# Designing a minibinder against RNA 2',3'-cyclic phosphodiesterase

The target is RNA 2',3'-cyclic phosphodiesterase from the Parcubacteria group.

Target sequence: MEYLRLFFAIDLPFSLKEKIERKVKEIALPINARLTPKENLHLTLLFLGNVKMDDLTKVMEVGEKTFKSCEPIELCGTHISVAPNQNFSRMLWLNFKFNKELDNLKKKLEENLKAADVNFKLEERELKIHLTLARFEPQKFIFKNIDFPIHFRATEICLMESKLQKPHSVYIPFRKYVLS

Starting binder: MEKLISLREAYRLVIRVALVNERLSSKKGDRIYRELRKLKKKGKLNREAIIEVAKKLGSKKLAEAVKAVLNKFPDNSSFSKLSEEEIKKAIKN

Co-folded model of the target and the binder:
Amino acid sequence: MEYLRLFFAIDLPFSLKEKIERKVKEIALPINARLTPKENLHLTLLFLGNVKMDDLTKVMEVGEKTFKSCEPIELCGTHISVAPNQNFSRMLWLNFKFNKELDNLKKKLEENLKAADVNFKLEERELKIHLTLARFEPQKFIFKNIDFPIHFRATEICLMESKLQKPHSVYIPFRKYVLS
Amino acid sequence: MEKLISLREAYRLVIRVALVNERLSSKKGDRIYRELRKLKKKGKLNREAIIEVAKKLGSKKLAEAVKAVLNKFPDNSSFSKLSEEEIKKAIKN
């Protein structure tokens, strides 16, 4: 049985990716930190994990149903921090304000996937909207948060496959959903 | 000599080319997957078979795009490693 490692994501405007890239290059990070390539920057809405390949069209249809009549979503980035915390840091994040509309959309997507009998990895933790900027070996890393306000309007959601690969995962798009 | 292609790579190729060239309906995508799976089971999932499935169950335009990508990337290529830019470039020529 073949599987695809699927997730739903929001892409960012190219100019914003460039601004973020320039900012990240100014940040002192642990040795051997791996910066997220500009083209890989994204916000994850829902990670499905390994989904049977013959369920791909069903997942695409659930996306169509779920995002139908969904208006563009305003997203506000706030600050750069380490994650998950300073005692065991392994990532650099751009954090976003909580967005009720996006959280509700994630829940609706989960409900529709369950109703369609798509098996996926249930994530019980609260949706923390973030952009992963860098990854590094887990360590204690005292990091002073950096204010970095950004704002953009999300106009589409993408169904993507994550293919694990070094030095960075490869993301393979399968479907785009326009928010209008 | 006919080289066999995995179901995963064949399906990824068709879907990704469709995203760049023209979009498939979910219904057409599912039919393409099922036909590719039948061909794999029969040991007949080669480059020509992928093009024919794209033509039969997709469109002439999709089949031409799939053929263009296949011609640019000979044996042992992993189609999953192709960038969207590389796919666009192959189709344009």

All structures and outcomes here come from computational prediction, not from measurement.

## The binder's loop around position 80

The first variant, K81R, leaves predicted binding about the same. Lysine and arginine alike only graze target Q165, so this is a conservative swap at the rim. Elsewhere, binder L19 gains packing on target R175 and binder E84 forms a salt bridge to target K176, without a net benefit. The starting design remains the baseline.

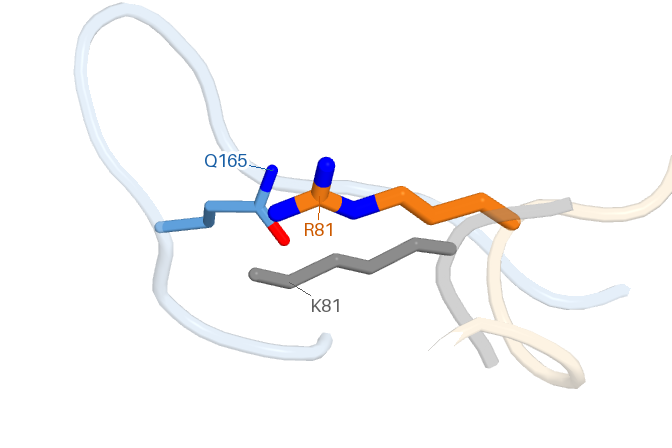
K81R beside target Q165, with the old side chain in gray, the new one in orange and target residues in blue. Only one of the repeated predictions is pictured each time, with dashes for its possible hydrogen bonds; the description keeps to bonds found in a majority of the models.

Together, S80W and E84Q are predicted to strengthen binding. The serine hydrogen-bonds to target K163, whereas the tryptophan lies across K163, Q165, V170 and I172. A broad ring plausibly suits this mix of nonpolar groups and long polar side chains. In helix 5, E84 has no stable contact and Q84 just brushes target P173, while binder L19 picks up target R175. The credit cannot be divided from this variant alone, and both edits enter the baseline.

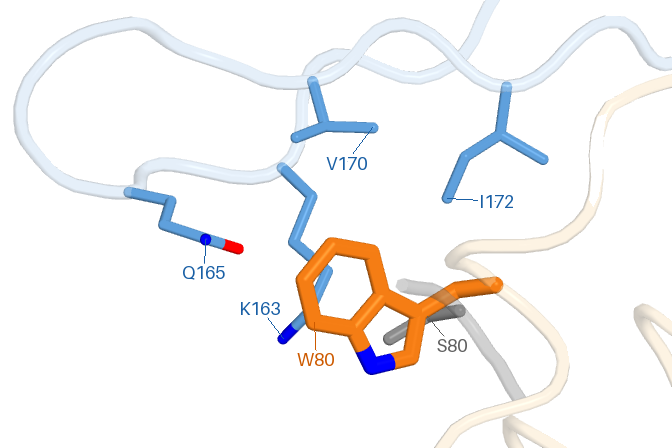
S80W with target K163, Q165, V170 and I172.

## Helices 1 and 2, and position 80

R12A with D30F is predicted to weaken binding sharply, and no reliable complex emerges. In the baseline, R12 on helix 1 forms a salt bridge to target E161 and rests on I172 and F174, despite the like charge of K163 nearby. D30 on helix 2 packs against target T57 and hydrogen-bonds to it. Neither replacement can make those polar bonds, but either edit could be responsible. Both are dropped.

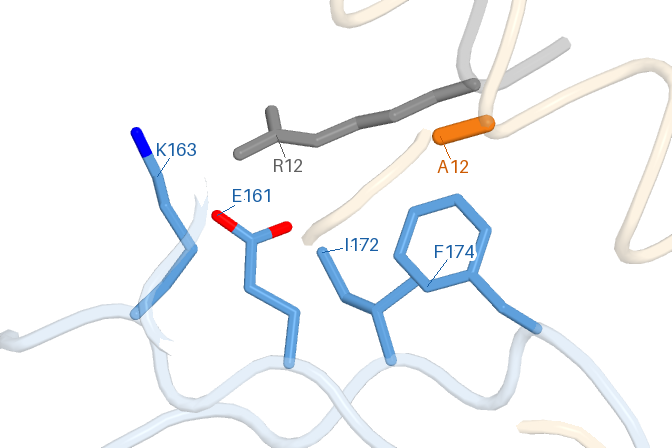
R12A with target E161, K163, I172 and F174.

Pairing Y11E with R37Y also brings a large predicted loss, leaving the binder's placement uncertain. Y11 on helix 1 normally covers target M53 and L56, a greasy surface that probably suits glutamate poorly. R37 forms a salt bridge to target D54, which tyrosine cannot do. The two effects are not separable, and the baseline stands.

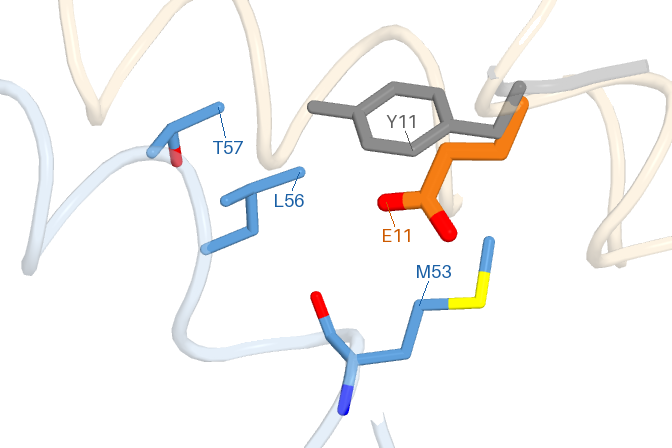
Y11E, with the variant overlaid on the earlier design's pose, near target M53, L56 and T57.

W80M is predicted to weaken binding. Methionine only skims target I172, giving up the tryptophan's coverage of the K163 to I172 patch. Binder I15 and L19 also lose target F174, and binder R16 loses I172, although binder R23 gains a salt bridge to target E64. This single edit shows that the tryptophan matters in the model, probably for its broad, rigid surface as well as its hydrophobicity. W80 stays.

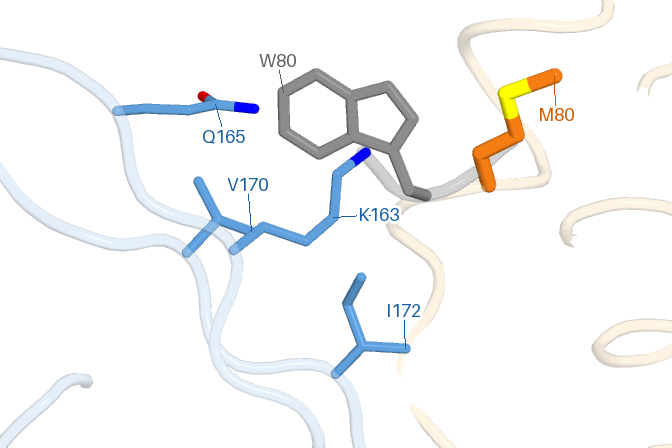
W80M with target K163, Q165, V170 and I172.

With L7Y, predicted binding weakens greatly and the complex has no dependable arrangement. The leucine, early in helix 1, packs against target E2. A larger ring may not fit there or may disturb the binder's own packing, though there are no new contacts to check this against. The edit is discarded.

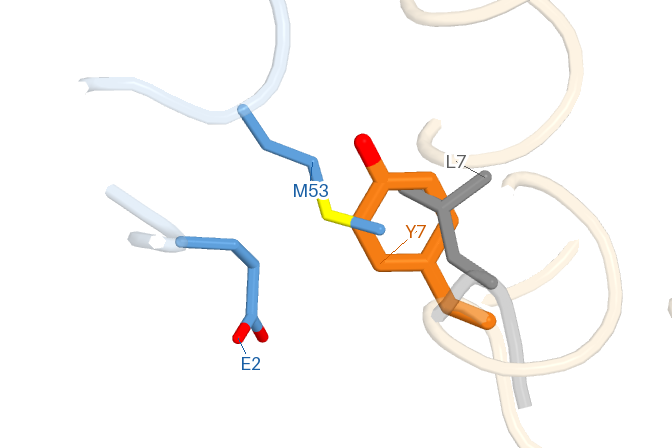
L7Y near target E2 and M53.

G29Y is predicted to strengthen binding substantially. The glycine in helix 2 hardly reaches target T57, while the tyrosine packs on target M60. Aromatic rings sit well against methionine, and replacing a glycine may also steady the helix. Binder R23 gains a salt bridge to target E64 and packs on R175, which binder L19 releases, and binder R8 adds a backbone hydrogen bond to target E2. This variant becomes the baseline.

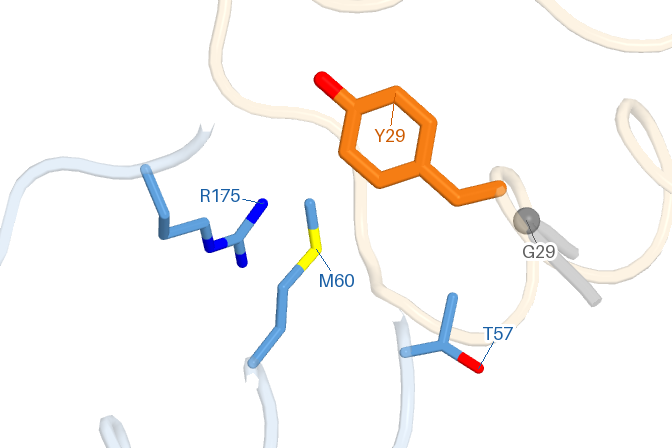
G29Y with target T57, M60 and R175.

## Around the target's E2 and the binder's first loop

K40S makes no appreciable difference to predicted binding. This helix 2 lysine has a salt bridge to target E2 in the starting design, but in the current baseline it holds no lasting contact, and neither does serine. Binder L19 trades target F174 for K176. There seems to be little at stake at position 40, and the lysine is retained.

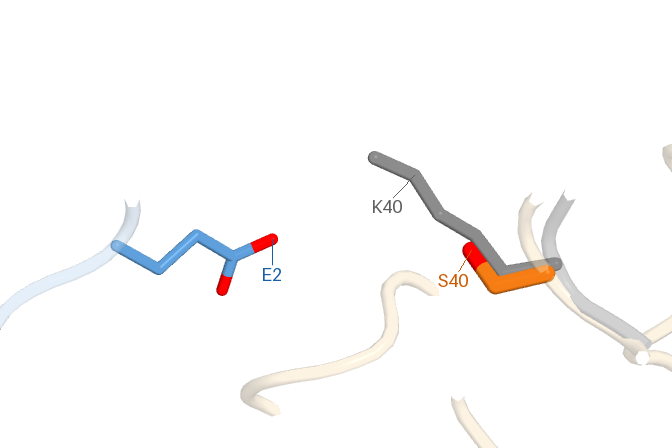
K40S and target E2.

The conservative edit L7I is predicted to weaken binding. The leucine now only lightly touches target E2 and M53. Isoleucine packs on E2, but neighbouring binder R8 loses its backbone hydrogen bond to that residue. With tyrosine also disfavored, this position appears sensitive to side-chain shape despite its modest direct contact, and L7 is kept.

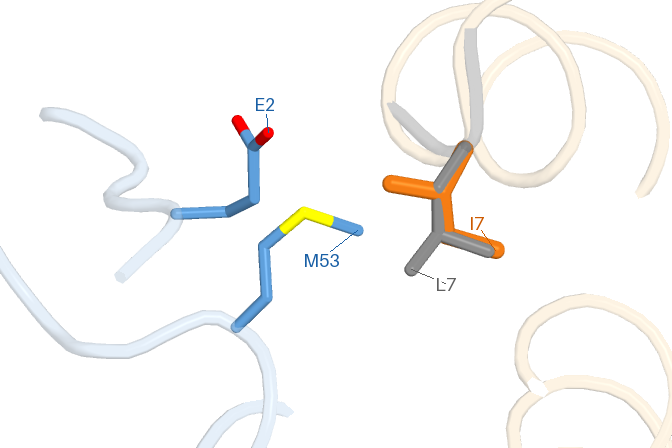
L7I with target E2 and M53.

L24A causes a steep drop in predicted binding. L24, in the loop between helices 1 and 2, makes a backbone hydrogen bond to target R175, whereas A24 merely grazes K176. Binder R23 loses its salt bridge to target E64, and binder S26 loses its hydrogen bond and packing with target E61. Alanine has the same backbone groups, so the leucine side chain probably holds the loop in position. The baseline is unchanged.

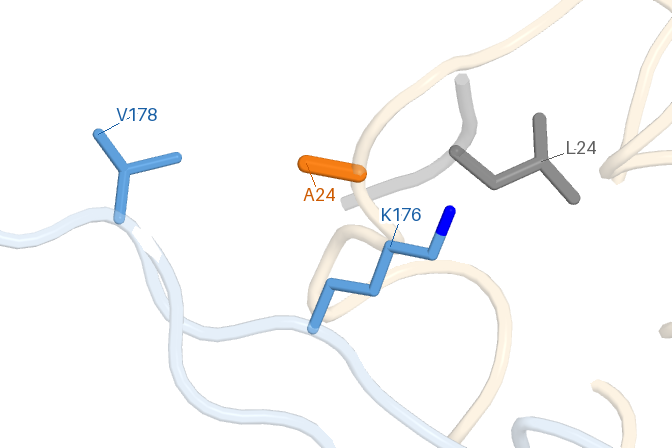
L24A, with the old binder overlaid on the new pose, near target K176 and V178.

## Contacts with the target's helix and strands

Y33A is predicted to weaken binding considerably. The tyrosine on helix 2 packs on target M53 and D54 and hydrogen-bonds to D54, while alanine keeps no consistent contact. Tyrosine likely suits this spot because it offers both a nonpolar ring and a polar tip, so it remains in place.

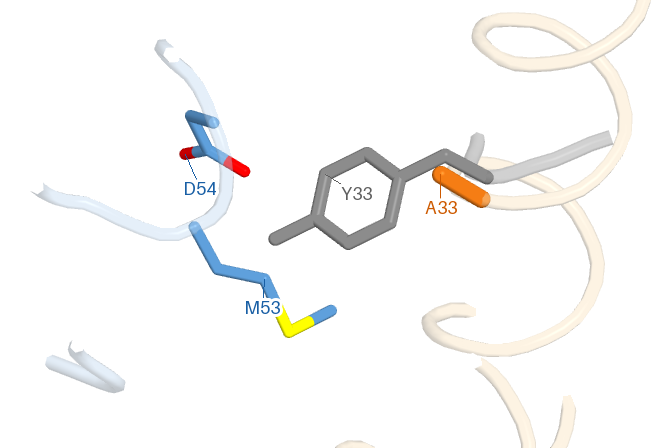
Y33A with target M53 and D54.

For Q84F, the prediction is much weaker binding. Glutamine packs on target P173 in this baseline, and so does phenylalanine, so the local contact does not explain the result. The losses lie elsewhere: binder L19 leaves P173, binder R23 loses its hydrogen bond to the backbone of target K176, and binder L24 loses its bond to target R175. The ring may displace these neighbours. Q84 is retained.

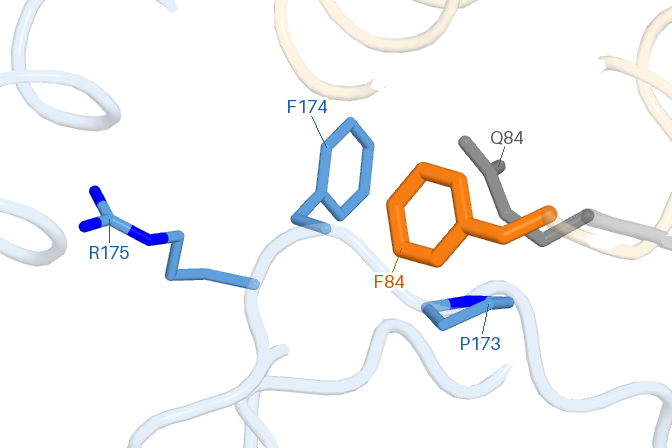
Q84F, with the old binder overlaid on the new pose, beside target P173, F174 and R175.

R23Y is likewise predicted to weaken binding by a wide margin. This loop arginine bridges to target E64, hydrogen-bonds to the K176 backbone and packs on R175 despite their shared charge. Tyrosine sustains none of this. Binder L19 gains packing on R175, but binder L24 loses its backbone bond there and binder Q84 leaves target P173. Arginine's reach and charge seem to anchor the loop, and it stays.

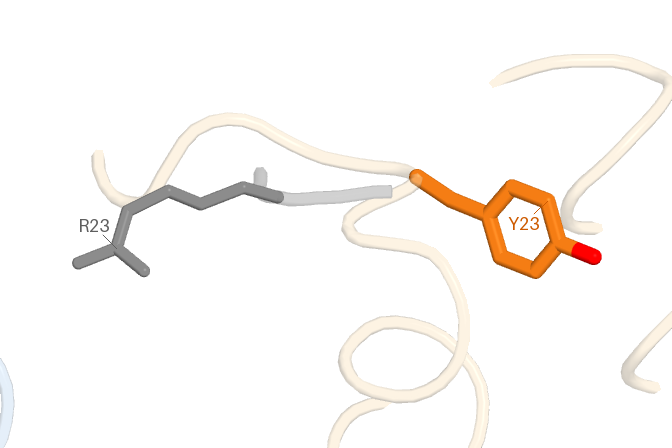
R23Y, with the old binder overlaid on the new pose and no target residue close enough to be drawn.

Predicted binding weakens with I15M. Both side chains pack from helix 1 onto target M60 and F174. Binder L19 moves from F174 to R175, while binder L7 and R12 gain packing on target E2 and K163, respectively. These shifts give no clear explanation, though the more rigid isoleucine may fit the site better. The edit is not carried forward.

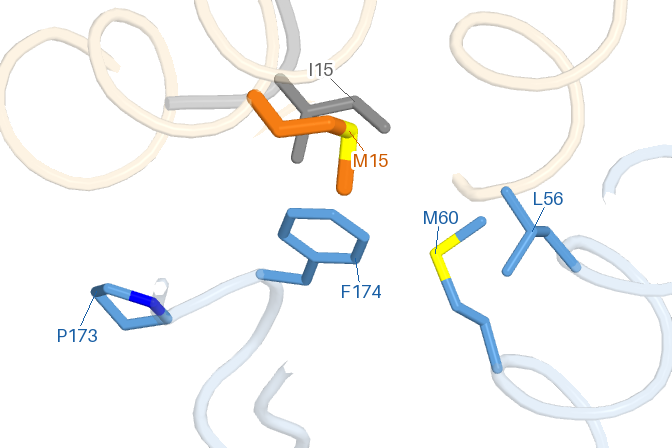
I15M with target L56, M60, P173 and F174.

R8P is predicted to strengthen binding. The arginine makes a salt bridge and a backbone hydrogen bond to target E2 and packs on L4 and M53, whereas proline simply packs on E2 and M53. Binder W80 gains packing on target I172 as binder R12 loses it. The contacts do not readily account for the gain, but proline is often accommodated near the start of a helix and may stiffen this one. P8 joins the baseline.

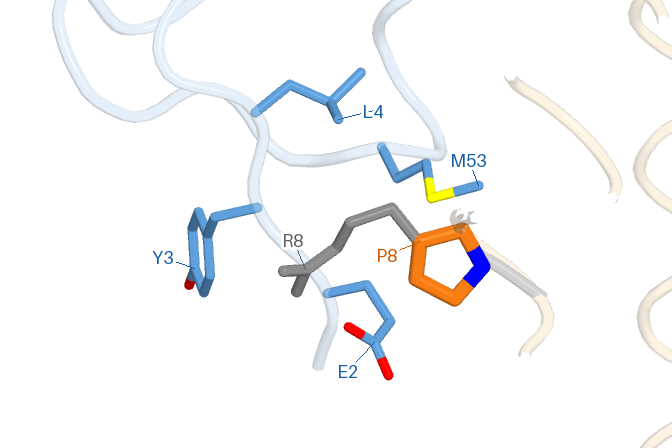
R8P with target E2, Y3, L4 and M53.

## The whole interface

The best design combines R8P, G29Y, S80W and E84Q. Its complex is confidently modelled, and it is predicted to bind far more strongly than the starting design.

Final binder: MEKLISLPEAYRLVIRVALVNERLSSKKYDRIYRELRKLKKKGKLNREAIIEVAKKLGSKKLAEAVKAVLNKFPDNSSFWKLSQEEIKKAIKN

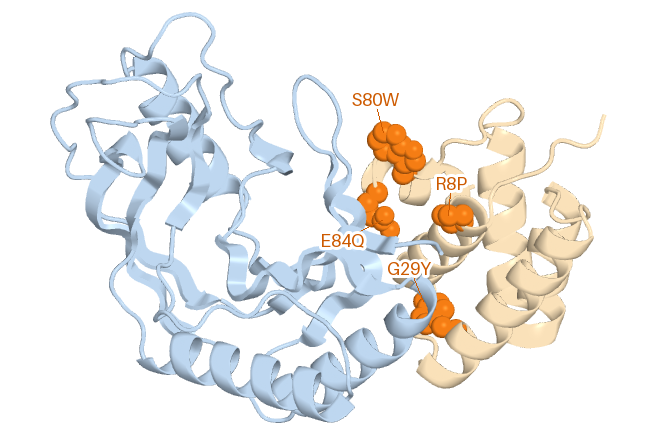
The final complex, with the target in pale blue, the binder in pale orange and side chains that differ from the start as orange spheres.

The predictions favor aromatic side chains at three binder positions: Y29 on target M60, Y33 on M53 and D54, and W80 across K163, Q165, V170 and I172. Between them, they favor the branched I15 on target M60 and F174. In the binder's first loop, they favor arginine at 23, reaching target E64 and the K176 backbone, with leucine beside it at 24. Near the start of helix 1, L7 and P8 are preferred.

The model also supports keeping binder Y11 on target M53 and L56, along with the polar links from binder R12, D30 and R37 to target E161, T57 and D54, respectively, though these positions were only edited in pairs. Binder positions 40 and 81 tolerate the edits tried.

The predictions argue against trimming binder L24 or Y33, replacing I15 or W80 with methionine, putting isoleucine at 7, and adding aromatic rings at 7, 23 or 84.